# Side-chain choices in a minibinder against a YdhG-like protein

The starting design was a 75-residue minibinder that laid its β-sheet against a helical stretch of a YdhG-like domain-containing protein.

Target sequence: MAKKDKVNAGFTDEEKLAMAERAKELASIRKKVSKPNLEDSEKEVLLKFSEMGEPDRTIATNLHALIKEIDARLTPRTWYGMPAYEKNGSVLLFFQERRKFKTRYATVGFSGKANLDNGTIWPNAFAVVEWNYEVCKRLKELITIAIS

Starting binder sequence: MYLDGEVTEEIVELVIETVREEGHVYVEISPRIVREGEEVRKLRSALKERGATMELDQYPGSFPERYIAFIQPAQ

Structure prediction before any mutation:
Amino acid sequence: MAKKDKVNAGFTDEEKLAMAERAKELASIRKKVSKPNLEDSEKEVLLKFSEMGEPDRTIATNLHALIKEIDARLTPRTWYGMPAYEKNGSVLLFFQERRKFKTRYATVGFSGKANLDNGTIWPNAFAVVEWNYEVCKRLKELITIAIS
Amino acid sequence: MYLDGEVTEEIVELVIETVREEGHVYVEISPRIVREGEEVRKLRSALKERGATMELDQYPGSFPERYIAFIQPAQ
Repeated sequence: MAKKDKVNAGFTDEEKLAMAERAKELASIRKKVSKPNLEDSEKEVLLKFSEMGEPDRTIATNLHALIKEIDARLTPRTWYGMPAYEKNGSVLLFFQERRKFKTRYATVGFSGKANLDNGTIWPNAFAVVEWNYEVCKRLKELITIAIS
Repeated sequence: MYLDGEVTEEIVELVIETVREEGHVYVEISPRIVREGEEVRKLRSALKERGATMELDQYPGSFPERYIAFIQPAQ
């Protein structure tokens, strides 16, 4: 008990919950007889959408559709309990709803695997308050670059 | 646990003991150690020799970067 507490020191309650979700995700992958198919992993992501409050459910749902339009080979999955999208086995971007971390915006974040390097400064996350045409346009441009 | 130095036998044994007792463990690894890479490779190898695997993530959206190694028994 004391050893377990020391191992987890330095994480917030929200982070501990996210890491518990990650542990479940990794255990599930390990126990599968065959590779998970796209349908199964997408169903898990859609379930996460259904659990979100608005406006984040709308943002997440539209982001999901946009990603499929850009490149259907990007594989949706849950990652630390959040919707995420993989290319070649690596998460490229993820969606963090505002309620989980008590923020005034949702976040669309990119991993270091995203092909976004541009000089000495480039974006790796957007705060998204609501879904609209400008948000869609900017995310489409950035995601297209990130996956190239 | 936070790794910001050399991977020692004592560290490897503590990690393995924790995995056996709890089924898994998280080890936070400093960004410098991740960037340099040598101690991460040493840790991964030592864990593999003892029947464990390591999945290293950058924790989603962390600034400064936080790197989390999830360690569990091999299949």

All structures and effects were computed, not measured, with each outcome resting on a structure prediction model's score for the interface.

At one end, the binder's first helix met the target's N-terminus, where binder E17 and E21 formed salt bridges with target K3, binder E22 paired with target K4, and binder V25, on the first strand, touched target V7. In the middle, binder Y26, I68 and F70 covered target F11, M19, A23 and L26, while binder E55 and D57 paired with target R22. At the other end, a loop set binder P60 among target W79, Y80, M82 and F94.

Each mutant of the binder was compared with the reference, meaning the best design up to that point.

## The first helix and first strand

The mutant E22Y/F63W was predicted to bind worse than the starting design. Tyrosine removed the charge that had paired with target K4, and tryptophan enlarged a loop residue that had no consistent partner. The mutant could not be placed reliably on the target, so the cost could not be traced to either mutation.

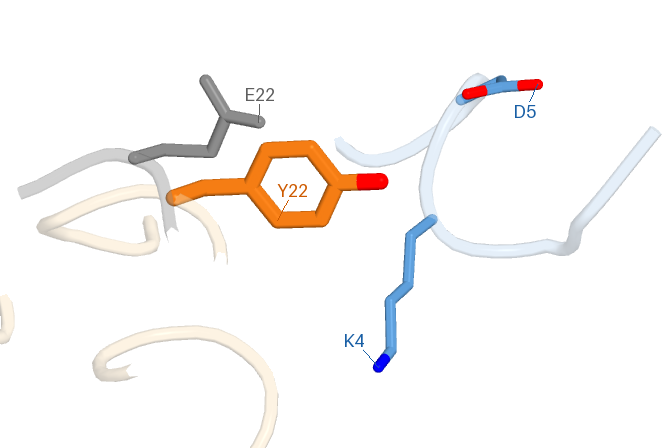
Binder E22Y beside target K4 and D5, with the old side chain in gray, the new one in orange and target residues in blue. Throughout, dashed lines are the polar contacts of just the one model drawn; the text counts only contacts that most of the models share.

V25L/Y59I/F70M was a poorer predicted binder, and the starting design remained the reference. Binder V25 had touched target V7, binder Y59 had lain against target E15, A18 and Y80, and binder F70 had covered target A23 and L26. Losing the broad aromatic surfaces may have mattered, but there was no dependable model of the complex to confirm it.

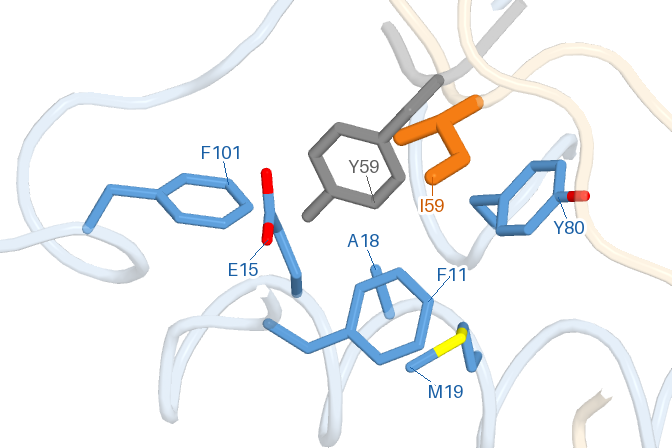
Binder Y59I with target F11, E15, A18, M19, Y80 and F101.

V25A was expected to enhance affinity and became the reference. Alanine only grazed target V7 and N8, but the binder settled into a different position. Binder L14 and T18 now met target V7, and binder E22 hydrogen-bonded to target N8, while the salt bridges of binder E21 and E22 were lost. The smaller side chain probably made room for a better overall fit.

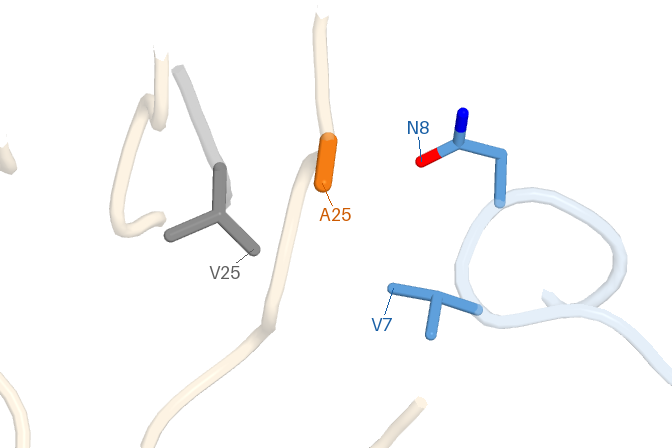
Binder V25A beside target V7 and N8.

T18F/A25N was expected to reduce affinity and was not kept. Phenylalanine lost the threonine's contact with target V7, and asparagine only brushed target A23. The binder shifted, gaining contacts through its Y59 but pulling its M1 and L14 away from target V7, at the cost of a backbone hydrogen bond. One or both larger side chains may have disturbed the close fit there.

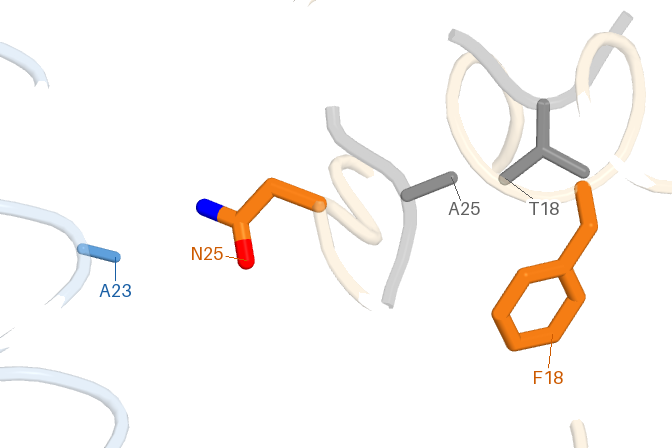
Binder T18F/A25N near target A23, with the old binder laid onto the new pose.

## The sheet and its adjoining loops

E55D/Q58P/F63Y was predicted to bind better, and all three mutations were carried forward. Aspartate preserved the contact with target L26 and the salt bridge to target R30 that glutamate made in the reference. Proline kept a backbone hydrogen bond to target Y80 and added contact with target W79, while tyrosine reached target N124. Binder D57 also switched its hydrogen bond from target Y80 to W79. The added contacts or proline's rigidity could have helped, but no mutation was tested alone.

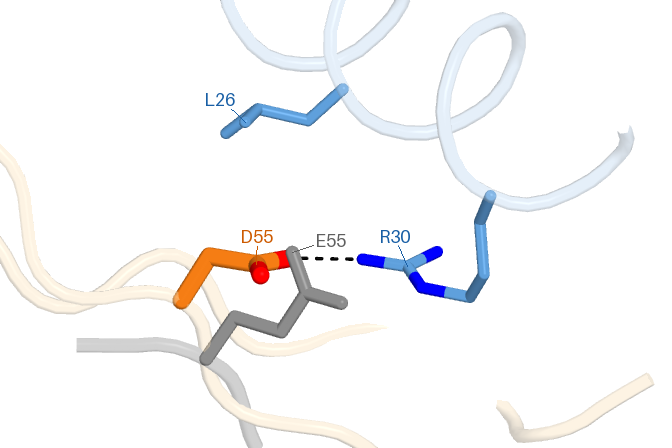
Binder E55D with target L26 and R30.

H24V/T53V was superior by the score and became the reference. Both positions kept their roles, with binder V24 bonding through its backbone to target N8 and binder V53 resting against target R30. Elsewhere, binder Y26 gained contact with target N8 and binder Y59 with target M19, while binder L14 drew back from target V7. Valine favors extended backbones and may have steadied the sheet, although the two contributions were not separated.

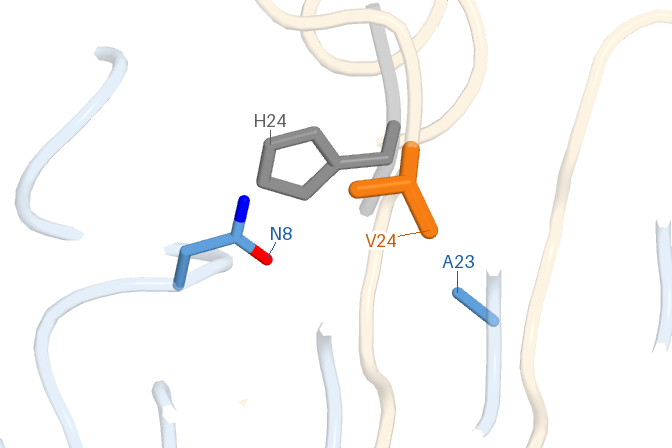
Binder H24V with target N8 and A23.

I68R was predicted to bind far worse. Isoleucine had lain against the nonpolar side chains of target F11 and M19. Arginine still reached target M19 and hydrogen-bonded to target Y80, but lost target F11. The binder shifted, and its D57 and P58 lost their hydrogen bonds to target W79 and Y80. A long, charged side chain apparently did not suit this hydrophobic patch, even with a new hydrogen bond.

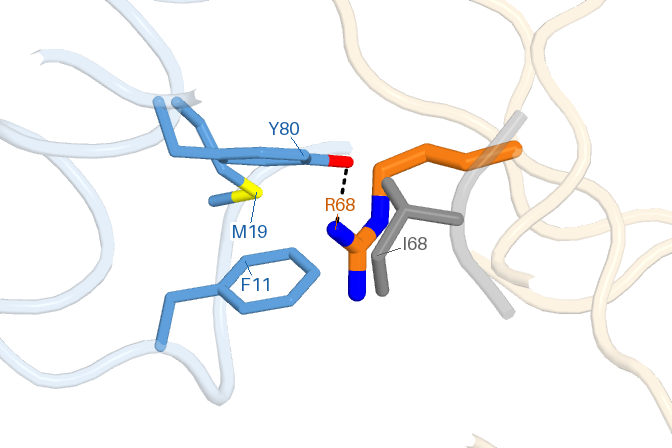
Binder I68R among target F11, M19 and Y80.

A25I/Y63V/Q72M was expected to be a weaker binder. Isoleucine pressed against target V7, while binder E22 and V24 lost their hydrogen bonds to target N8. Valine scarcely reached target N124, and methionine exchanged glutamine's hydrogen bonds to target A23 and R30 for nonpolar contact with target L26. The result fitted a preference for a small residue at binder position 25, but any of the three mutations could have contributed.

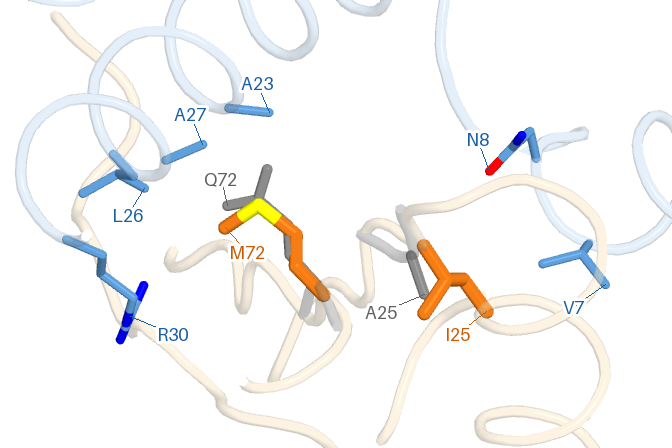
Binder Q72M and A25I with target V7, N8, A23, L26, A27 and R30.

## The loop at the aromatic cluster and the central face

P60V/Y63L/Q72S was a much poorer predicted binder. Valine retained the proline's contacts with target W79 and Y80 but not those with M82 and F94. Leucine made only glancing contact with target N124, and serine lost the glutamine's hydrogen bonds to target A23 and R30, probably because it was too short. Each mutation thinned the interface, so none could be singled out.

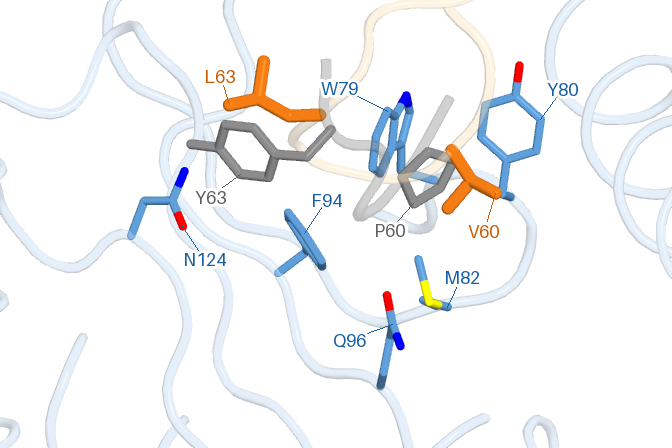
Binder P60V and Y63L with target W79, Y80, M82, F94, Q96 and N124.

G61Y was expected to reduce affinity sharply. Where glycine had hardly reached target F94, tyrosine lay against target F94 and Q96 and hydrogen-bonded to the latter. However, binder P58 lost its backbone hydrogen bond to target Y80, and binder Y59 left target E15. Glycine's small size or backbone freedom probably allowed a loop shape that was worth more than the added contacts.

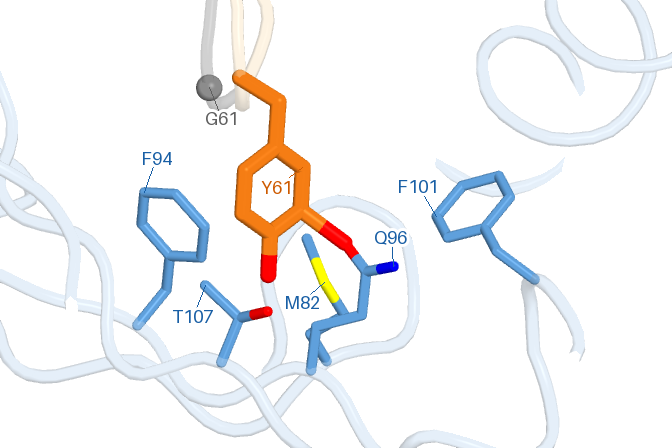
Binder G61Y with target M82, F94, Q96, F101 and T107.

M1W/F70M was far inferior by the score. Tryptophan kept both the backbone hydrogen bond and the contact with target V7. Methionine at binder position 70 still met target M19, R22, A23 and Y80 but no longer covered L26, and binder D57 lost its hydrogen bond to target W79. These changes suggested a cost from removing the central aromatic ring, though a penalty from M1W could not be excluded.

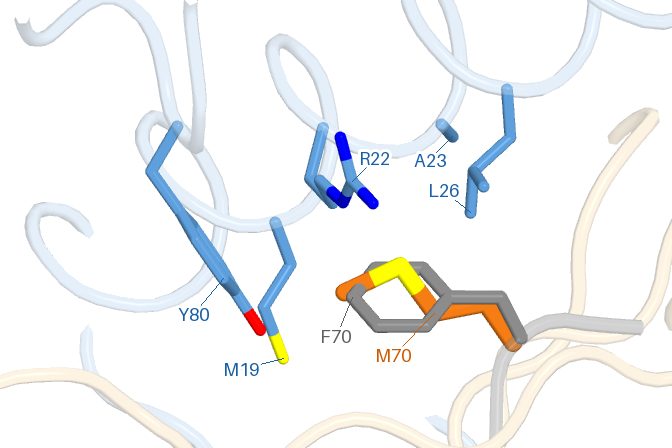
Binder F70M among target M19, R22, A23, L26 and Y80.

Y26L/D57M/I68Y was expected to be a much weaker binder, and no trustworthy placement on the target emerged. In the reference, binder Y26 and I68 had shared target F11 and M19, while binder D57 had formed a salt bridge with target R22 and a hydrogen bond with target W79. Methionine could not replace that charge, and tyrosine at position 68 may have crowded the patch, but both explanations remained conjecture.

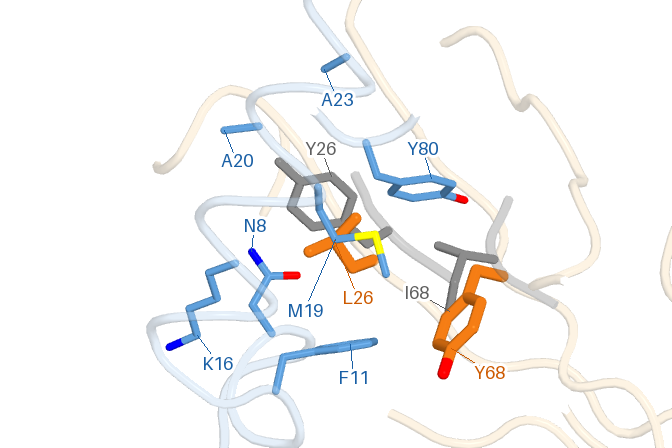
Binder Y26L and I68Y with target N8, F11, K16, M19, A20, A23 and Y80.

With Y59V, the design was predicted to bind worse. Tyrosine had spanned target E15, M19 and Y80, linking the target's helix to its aromatic cluster, whereas valine only skimmed Y80. This single mutation suggested that the position needed the reach of a large side chain, and that hydrophobicity alone was insufficient.

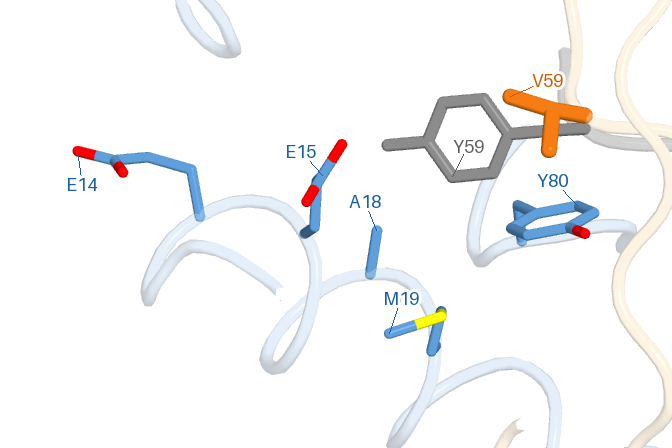
Binder Y59V with target E14, E15, A18, M19 and Y80.

## Across the first helix and the sheet

V15I left the predicted affinity essentially unchanged and was not adopted. Valine and isoleucine alike made only marginal contact with target V7, so the extra carbon presumably had little to act on.

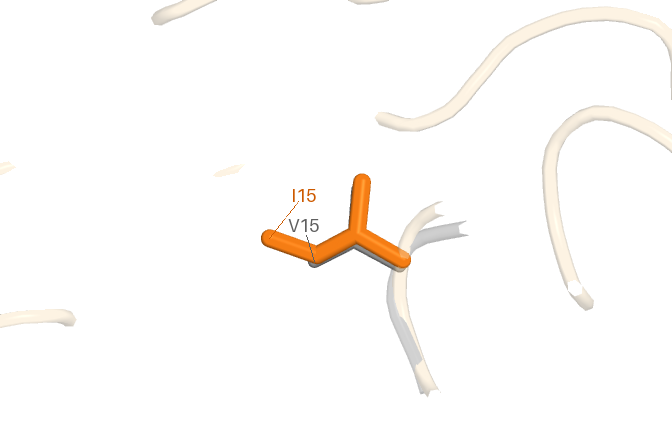
Binder V15I, with no target residue close enough to be drawn.

L14P was about level with the reference by the score and was not kept. Both residues lay at the fringe of target V7, which binder V15 now contacted more fully. Proline usually disrupts a helix, and the contacts did not clearly explain why it carried no cost here.

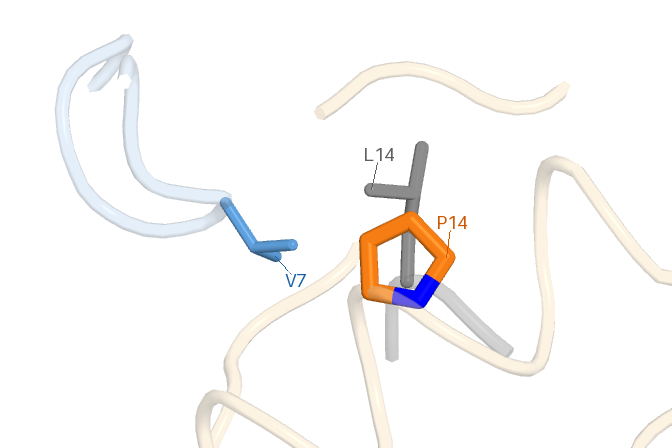
Binder L14P near target V7.

P60L/F70M was predicted to bind much worse. Leucine only brushed target W79 and F94, where proline had nestled among W79, Y80, M82 and F94. As in M1W/F70M, methionine lost target L26, and binder D57 lost its hydrogen bond to target W79. Flexible chains seemed to fit these surfaces less well than the rings they replaced, although neither mutation was isolated.

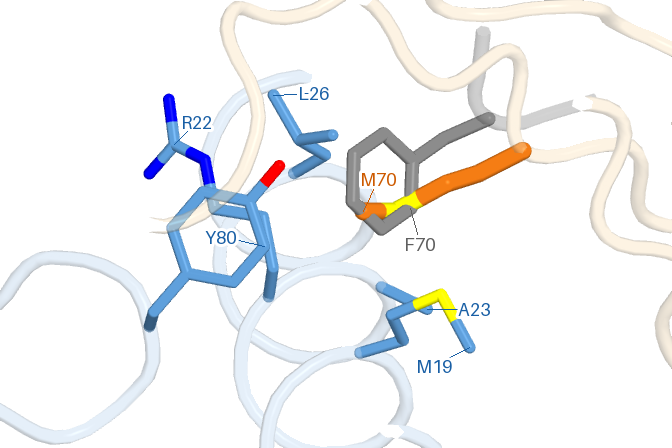
Binder F70M with target M19, R22, A23, L26 and Y80.

Y26N was expected to bind about as well as the reference, which kept its tyrosine. Asparagine retained the backbone hydrogen bond to target N8 and the contacts with target F11 and M19, but not the hydrogen bond to the backbone of target A20. The aromatic ring therefore appeared dispensable, which hinted that the large loss in Y26L/D57M/I68Y had some other cause than its removal.

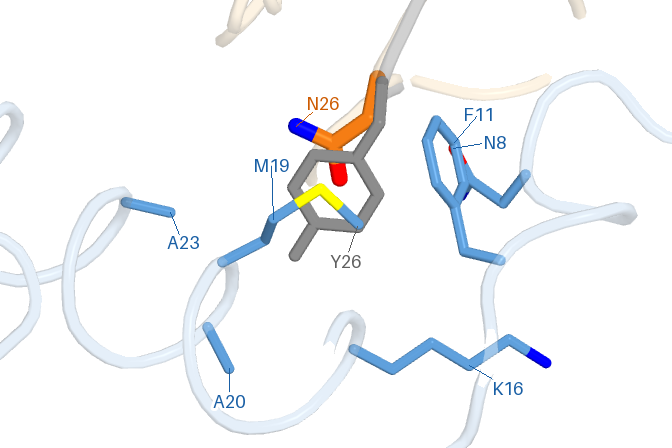
Binder Y26N with target N8, F11, K16, M19, A20 and A23.

E17Q made no appreciable difference to predicted affinity and was not carried forward. The neutral amide lost the salt bridge to target K3 and found no lasting partner. Exposed ion pairs often contribute little because water competes for both charges, which may have been the case here.

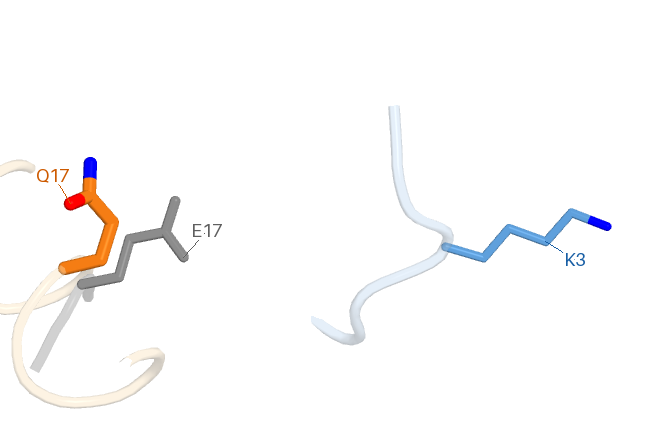
Binder E17Q near target K3.

## The interface as a whole

The best design was the reference established by H24V/T53V. It carried H24V/V25A/T53V/E55D/Q58P/F63Y, had a confidently modelled interface, and was predicted to bind far better than the starting design.

Final binder sequence: MYLDGEVTEEIVELVIETVREEGVAYVEISPRIVREGEEVRKLRSALKERGAVMDLDPYPGSYPERYIAFIQPAQ

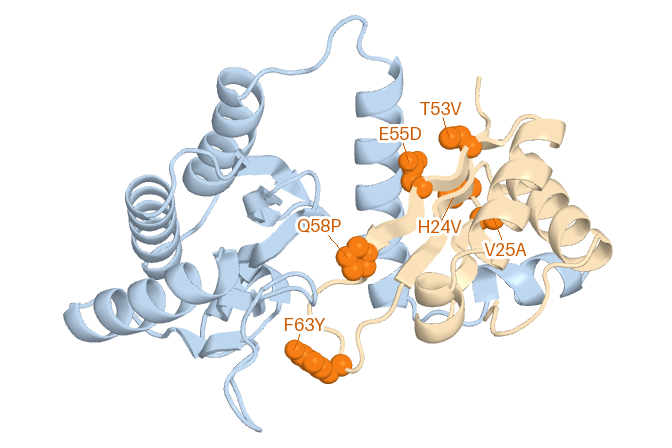
The whole final complex, with the target in pale blue, the binder in pale orange and the side chains that differ from the start as orange spheres.

The predictions favored a nonpolar center on the binder's sheet, with I68 and F70 covering target F11, M19, A23 and L26. Beside it, they favored a binder loop with a long aromatic Y59, a compact P60 and a glycine at 61, fitted around target W79, Y80, M82 and F94. Near target V7, alanine was the preferred residue at binder position 25. Single mutations supported the choices at 25, 59, 61 and 68, whereas the case for P60 and F70 rested on combined mutants.

Around this center, the favored binder placed acidic D55 and D57 opposite target R30 and R22, and used Q72 to hydrogen-bond to the target's helix. These residues, like binder V24, V53, P58 and Y63, were supported only in groups. Binder positions 14, 15, 17 and 26 tolerated the single mutations tried.

The changes to avoid, by these predictions, were a positive charge at binder position 68, bulk at 61 or 25, a short side chain at 59, and probably the loss of the rings at 60 and 70. A new contact was no assurance of better predicted binding when it came at the expense of the binder's backbone hydrogen bonds to target N8 or Y80.